Side-chain choices in a minibinder for a DUF5348 protein

The target is a DUF5348 domain-containing protein from Eubacteriales.

Target sequence: MESDQVFEDYNMYNYGDVIRLETDWYEKNGFPFKRGSCYKVKYQYFDWVITDRGSFSIEDVKKV

Starting minibinder sequence: PSLEELKALANKMISDVLKVIAKSPDEENILRLGEEYGDKMSLETAKRVSKVFHETVKNATDLSEEQKNYAYDFIIFLLKRAKKLAQ

Backbone model:
Amino acid sequence: MESDQVFEDYNMYNYGDVIRLETDWYEKNGFPFKRGSCYKVKYQYFDWVITDRGSFSIEDVKKV
Amino acid sequence: PSLEELKALANKMISDVLKVIAKSPDEENILRLGEEYGDKMSLETAKRVSKVFHETVKNATDLSEEQKNYAYDFIIFLLKRAKKLAQ
Repeated sequence: MESDQVFEDYNMYNYGDVIRLETDWYEKNGFPFKRGSCYKVKYQYFDWVITDRGSFSIEDVKKV
Repeated sequence: PSLEELKALANKMISDVLKVIAKSPDEENILRLGEEYGDKMSLETAKRVSKVFHETVKNATDLSEEQKNYAYDFIIFLLKRAKKLAQ
């Protein structure tokens, strides 16, 4: 059960998906990523979403 | 750590990031490097060195946009790892 949910969490995002950053944590820590900005997904690696602009934890984003 | 030690650490971290992407421009290797550093420092040290790291990267005229993006990813990975371990 838990491993199936973890597997599903690691497969939430695909190439070409659009995500929106839902936290100001990155901006507060000096990164040029504003809450509400959108990014195109390159791929997901475990609990990280990799884009051409930056990498975000899956807990910090939502699919648009 | 002293400010001078943080500057030396930030410079070493930038050098390590550049070495990693020169061998393989691979986000997974940057993640591993960031977590290795995050494992070795307190959250307070991670936050302090991140500020020095940002200044060093911002002022570096010899870094490409791609190199800067990897550096940002590296420090994000480091900060998130140090935060997770502090909890």

All structures and effects on binding described here are computed predictions, not measurements.

1. With the starting design as the template, I76F in binder helix 4 makes predicted affinity fall sharply. I76 sits among the target's aromatic residues Y26, F31, F33 and W48. The phenylalanine variant cannot be placed reliably on the target, so its contacts are unknown, but a rigid ring may be too large for the space that isoleucine fills.

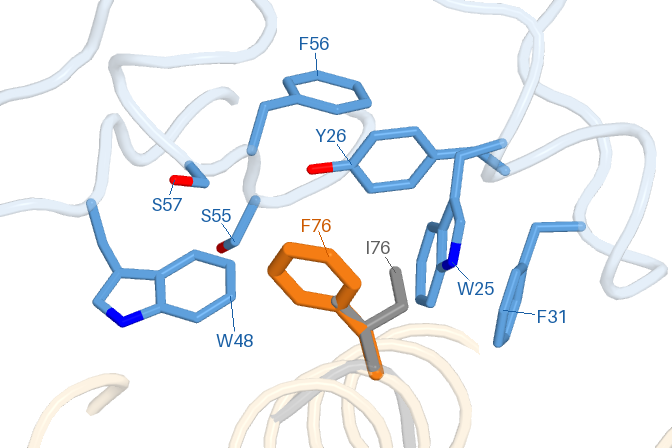
I76F overlaid on the template's pose, with the old side chain in gray, the new one in orange and target residues, including Y26, F31 and W48, in blue. Here and below, any dashes link polar atoms that lie close in one sampled model; the text follows the consensus of the predictions, so the two can differ.

2. K83E, further along helix 4, raises predicted affinity. The lysine only grazes target W25, whereas the glutamate rests against it and forms a hydrogen bond. A carboxylate can accept a hydrogen bond from the indole NH of tryptophan, which a charged lysine cannot, and this probably explains the gain. The K83E variant becomes the template.

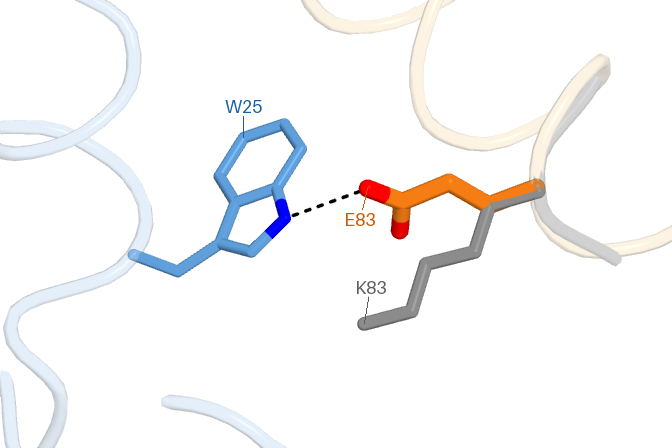
K83E beside target W25.

3. Under I76A, predicted affinity falls. Alanine still touches target F31 and W48 but no longer reaches Y26. A methyl group presumably leaves part of this aromatic pocket empty, burying less nonpolar surface than the branched isoleucine. The template keeps I76.

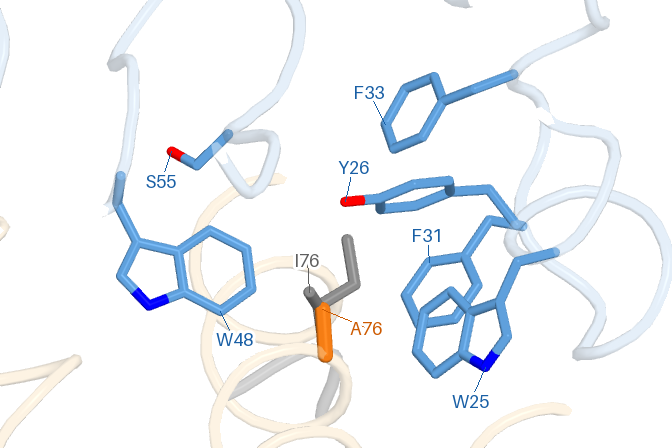
I76A among target Y26, F31, F33 and W48.

4. L79A, also in helix 4, brings a steep fall in predicted affinity. Leucine spans target W25, N29 and F31, while alanine meets only W25. Elsewhere, binder F77 loses contact with target S55, and binder K84 gains a salt bridge to target D47 and a hydrogen bond to target S57. These new polar contacts apparently cannot replace the leucine's cover over the aromatic surface.

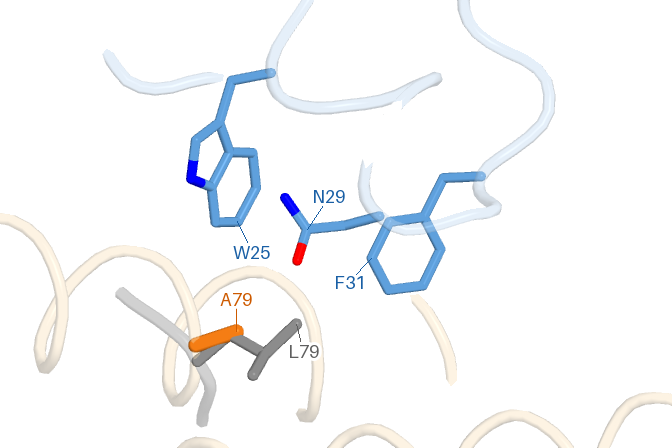
L79A with target W25, N29 and F31.

5. S50R, in helix 3, lowers predicted affinity. Serine scarcely reaches target N29. Arginine lies against N29 and F31 and hydrogen-bonds to the N29 backbone, but binder H54 loses its own bond to that backbone, and binder L79 loses contact with F31. The longer side chain seems to compete with its neighbours, so its new contacts must be weighed against those that disappear.

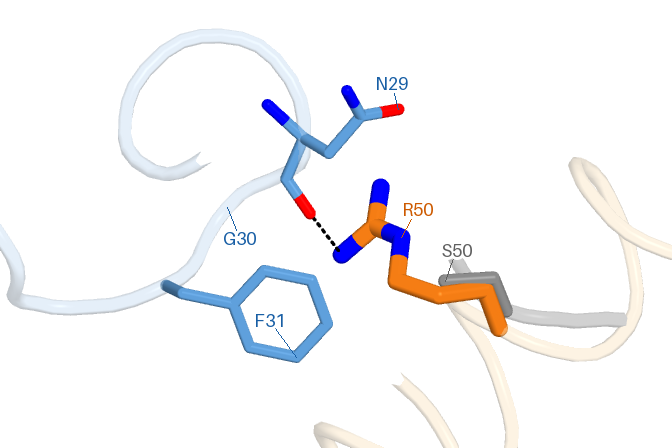
S50R next to target N29, G30 and F31.

6. With E83F, predicted affinity drops far below the template's. Phenylalanine still lies against target W25 but cannot make the glutamate's hydrogen bond. Pairing aromatic rings is often favorable, yet this result suggests that the polar interaction is what matters at position 83. E83 stays.

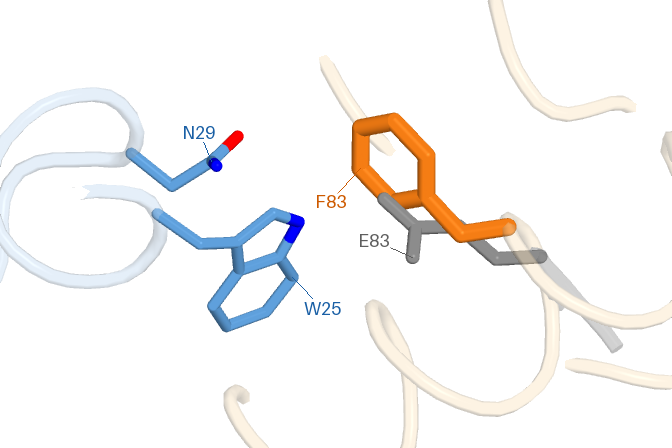
E83F near target W25 and N29.

7. I76Y causes a large fall in predicted affinity. Isoleucine nestles against target Y26, F31 and W48, whereas the tyrosine variant has no dependable modelled arrangement from which to read contacts. Together with rounds 1 and 3, this points to a size preference: alanine appears too small, and aromatic rings too bulky.

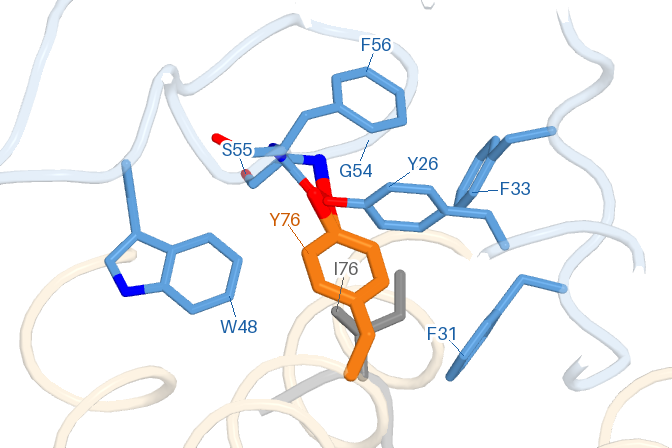
I76Y with surrounding target residues, including Y26, F31, F33 and W48.

8. H54K, in helix 3, sends predicted affinity down sharply. In the template, histidine hydrogen-bonds to the backbone of target N29 and G30 and leans on G30 and F31. The placement of the lysine variant is too uncertain to interpret. A plausible reading is that the compact imidazole offers both a flat surface and well-aimed hydrogen bonding, which a flexible lysine does not reproduce.

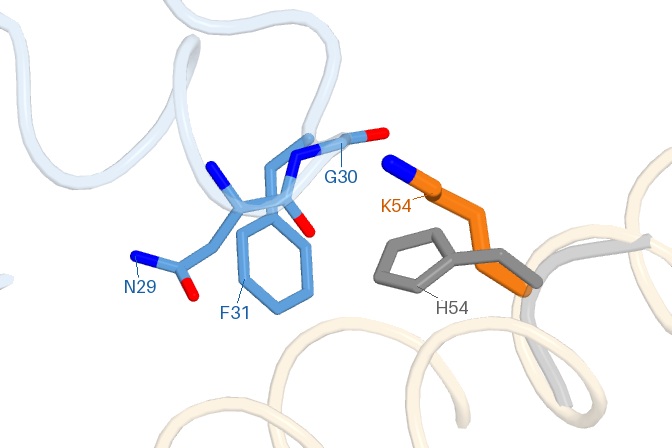
H54K overlaid on the template's pose, beside target N29, G30 and F31.

9. For L79H, the fall in predicted affinity is large. Histidine keeps the leucine's contacts with target W25 and N29 but not with F31, and binder H54 loses its bond to the N29 backbone. Both alanine and histidine give up F31, which suggests that position 79 needs a nonpolar side chain long enough to bridge W25 and F31.

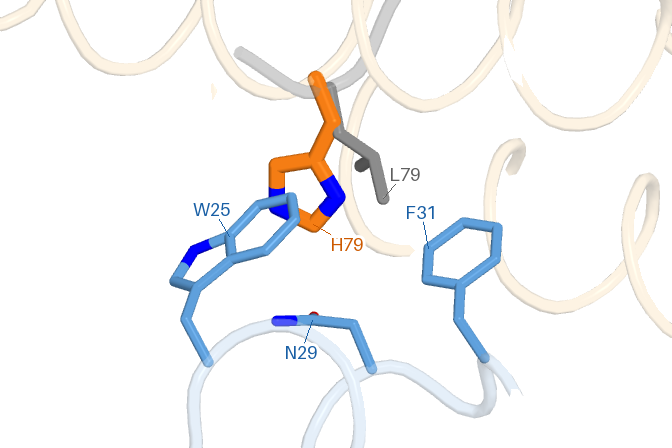
L79H facing target W25, N29 and F31.

10. S50Y lowers predicted affinity steeply. Like arginine, tyrosine goes well beyond the serine's faint contact, bonding to the backbone of target N29 and pressing on N29 and F31. Meanwhile, binder H54 loses its bond to N29 and its contact with target G30, and binder L79 parts from N29. A small residue at position 50 probably helps by leaving these neighbours room.

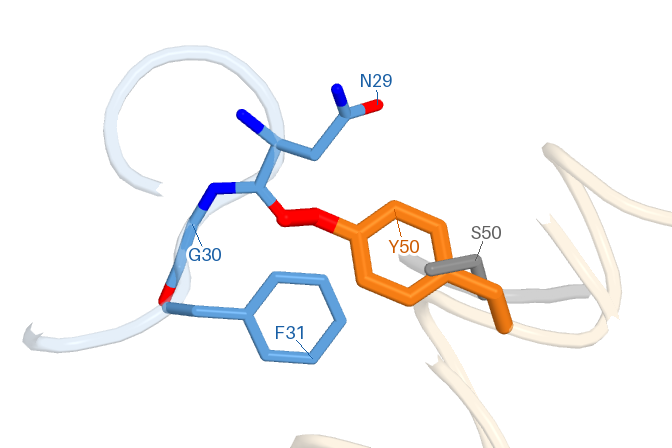
S50Y alongside target N29, G30 and F31.

11. With D73Q in helix 4, predicted affinity falls. Aspartate hydrogen-bonds to both the backbone and the side chain of S55, on a target strand. Glutamine remains in contact but makes neither bond. Binder E27 gains a salt bridge to target K42 and a hydrogen bond to target Y43, apparently too little to compensate.

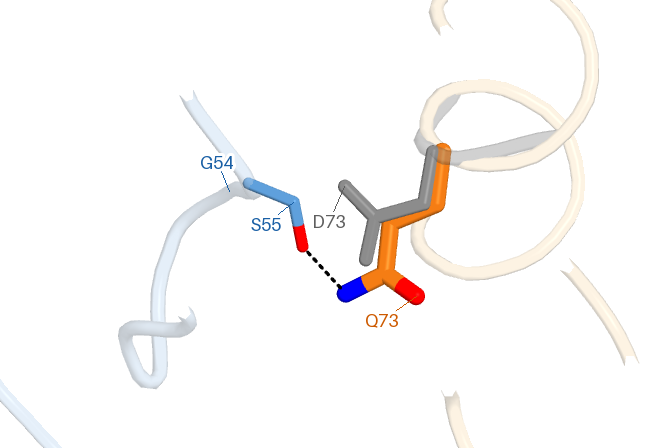
D73Q beside target G54 and S55.

12. E28Y, in helix 2, reduces predicted affinity. The template's glutamate touches target Y43 and Y45 and hydrogen-bonds to Y43, while tyrosine retains only the Y45 contact. Losing Y43 is the likely cost. As at position 83, an aromatic target residue with a polar group may be better served by a carboxylate than by another ring.

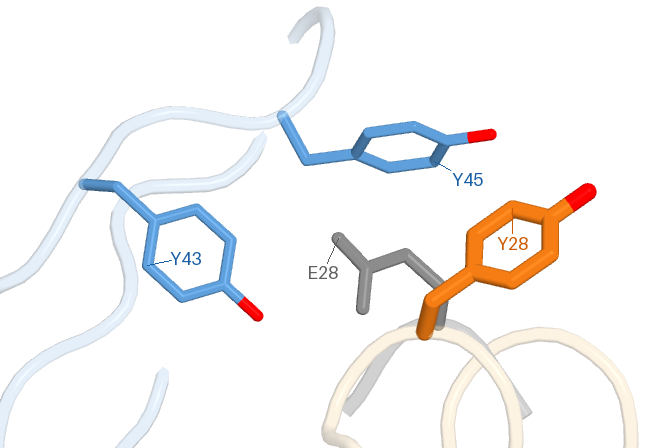
E28Y with target Y43 and Y45.

13. D73E leads to a fall in predicted affinity. Glutamate preserves the charge, the contact with target S55 and the bond to its side chain, but the backbone bond is lost. Binder E27 picks up a contact with target Y43. Since glutamine and glutamate are both a carbon longer than aspartate and both miss the backbone, length appears to matter here, and charge alone is not enough.

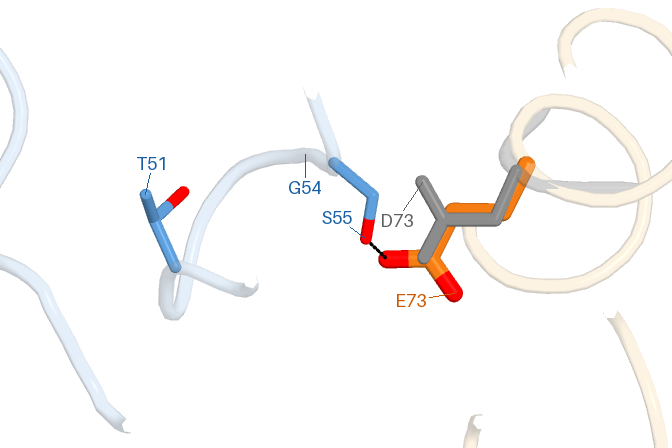
D73E near target T51, G54 and S55.

14. With N69I in helix 4, predicted affinity rises. Asparagine and isoleucine alike only brush the target loop residues D52 and R53, so the contacts do not explain the gain. Isoleucine generally suits a helix better than asparagine, which might contribute. N69I joins K83E in the template.

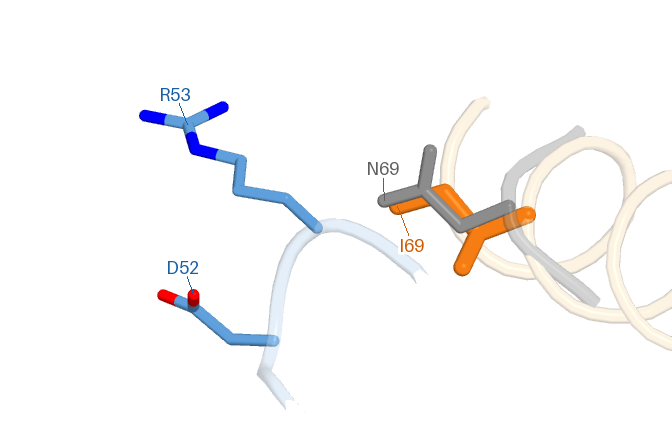
N69I next to target D52 and R53.

15. L31K, in helix 2, makes predicted affinity fall. Lysine touches target Y45 and W48 just as leucine does, but binder E28 loses its hydrogen bond and contact with target Y43. The cost may come from that loss, from placing a charge on a largely nonpolar patch, or from both. The template keeps L31.

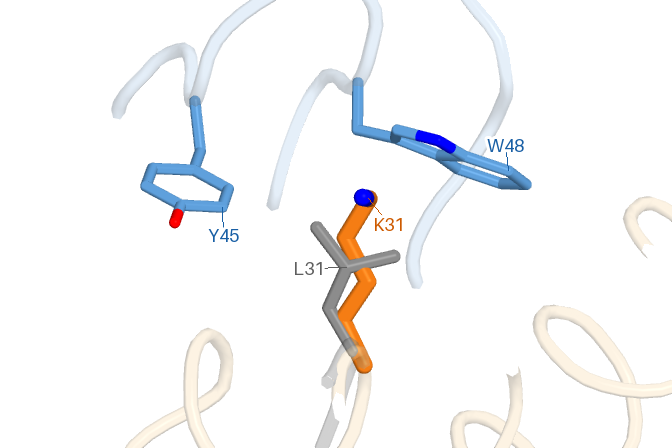
L31K against target Y45 and W48.

16. K80N, in helix 4, produces a sharp fall in predicted affinity. Lysine runs along target W25 and W48 and ends in a salt bridge with target D60. Asparagine keeps only the W48 contact, and the binder shifts on the target. Lysine seems to serve two purposes here, with a hydrocarbon stem for the tryptophans and a positive tip for the aspartate, and a short neutral amide is poorly suited to either.

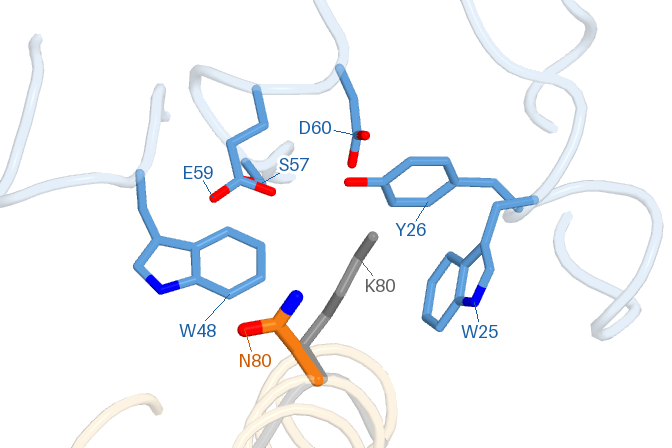
K80N with nearby target residues, including W25, W48 and D60.

17. I75M, in helix 4, brings a rise in predicted affinity. Both side chains rest on target F31, and the unbranched, flexible methionine may follow the ring more closely. Binder H54 also gains a hydrogen bond to the backbone of target G30, although an earlier template shows that bond without M75, so its part in the gain is uncertain. I75M is kept.

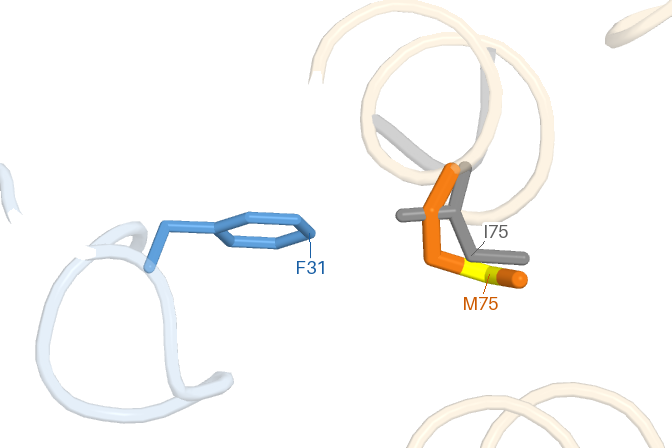
I75M beside target F31.

The best design of the series carries N69I/I75M/K83E. Its predicted affinity is far above that of the starting design, and its interface is modelled with confidence.

Final minibinder sequence: PSLEELKALANKMISDVLKVIAKSPDEENILRLGEEYGDKMSLETAKRVSKVFHETVKNATDLSEEQKIYAYDFMIFLLKRAEKLAQ

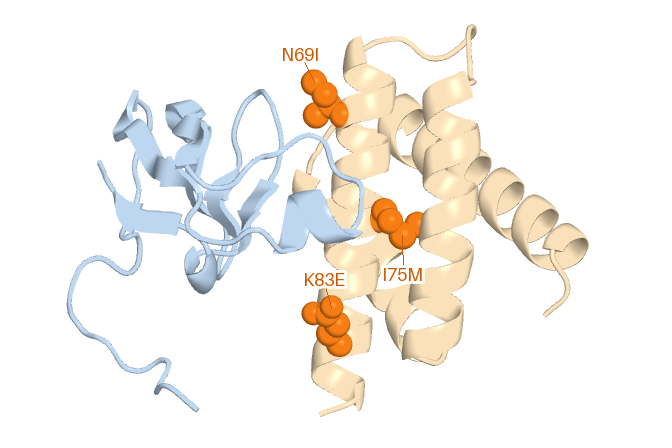
The whole final complex, with the target in pale blue, the binder in pale orange and the side chains of N69I/I75M/K83E as orange spheres.

The predictions favor a binder whose helix 4 covers the target's aromatic surface with well-sized aliphatic side chains. Isoleucine suits position 76, among target Y26, F31, F33 and W48. Leucine suits position 79, across target W25, N29 and F31, and methionine is preferred to isoleucine at 75, on F31. From helix 2, binder L31 extends this cover to target Y45 and W48. Binder E27, Y72 and F77 also lie in the interface, but no round tests them. At the edge, isoleucine is preferred to asparagine at 69, for reasons the contacts do not show.

Around this core, the predictions favor polar side chains of matching reach: binder H54 for the backbone of target N29 and G30, binder D73 for target S55, binder K80 for target D60 and the nearby tryptophans, and binder E83 for target W25. Glutamate is also preferred to tyrosine at 28, although its bond to target Y43 is absent from the final model. The binder changes to avoid, on these predictions, are aromatic rings at 76 or 83, alanine at 76 or 79, polar or charged replacements for L79 and L31, lysine at 54, a longer side chain at 73, a short neutral one at 80, and bulky residues at 50 that gain contacts at the expense of H54 and L79.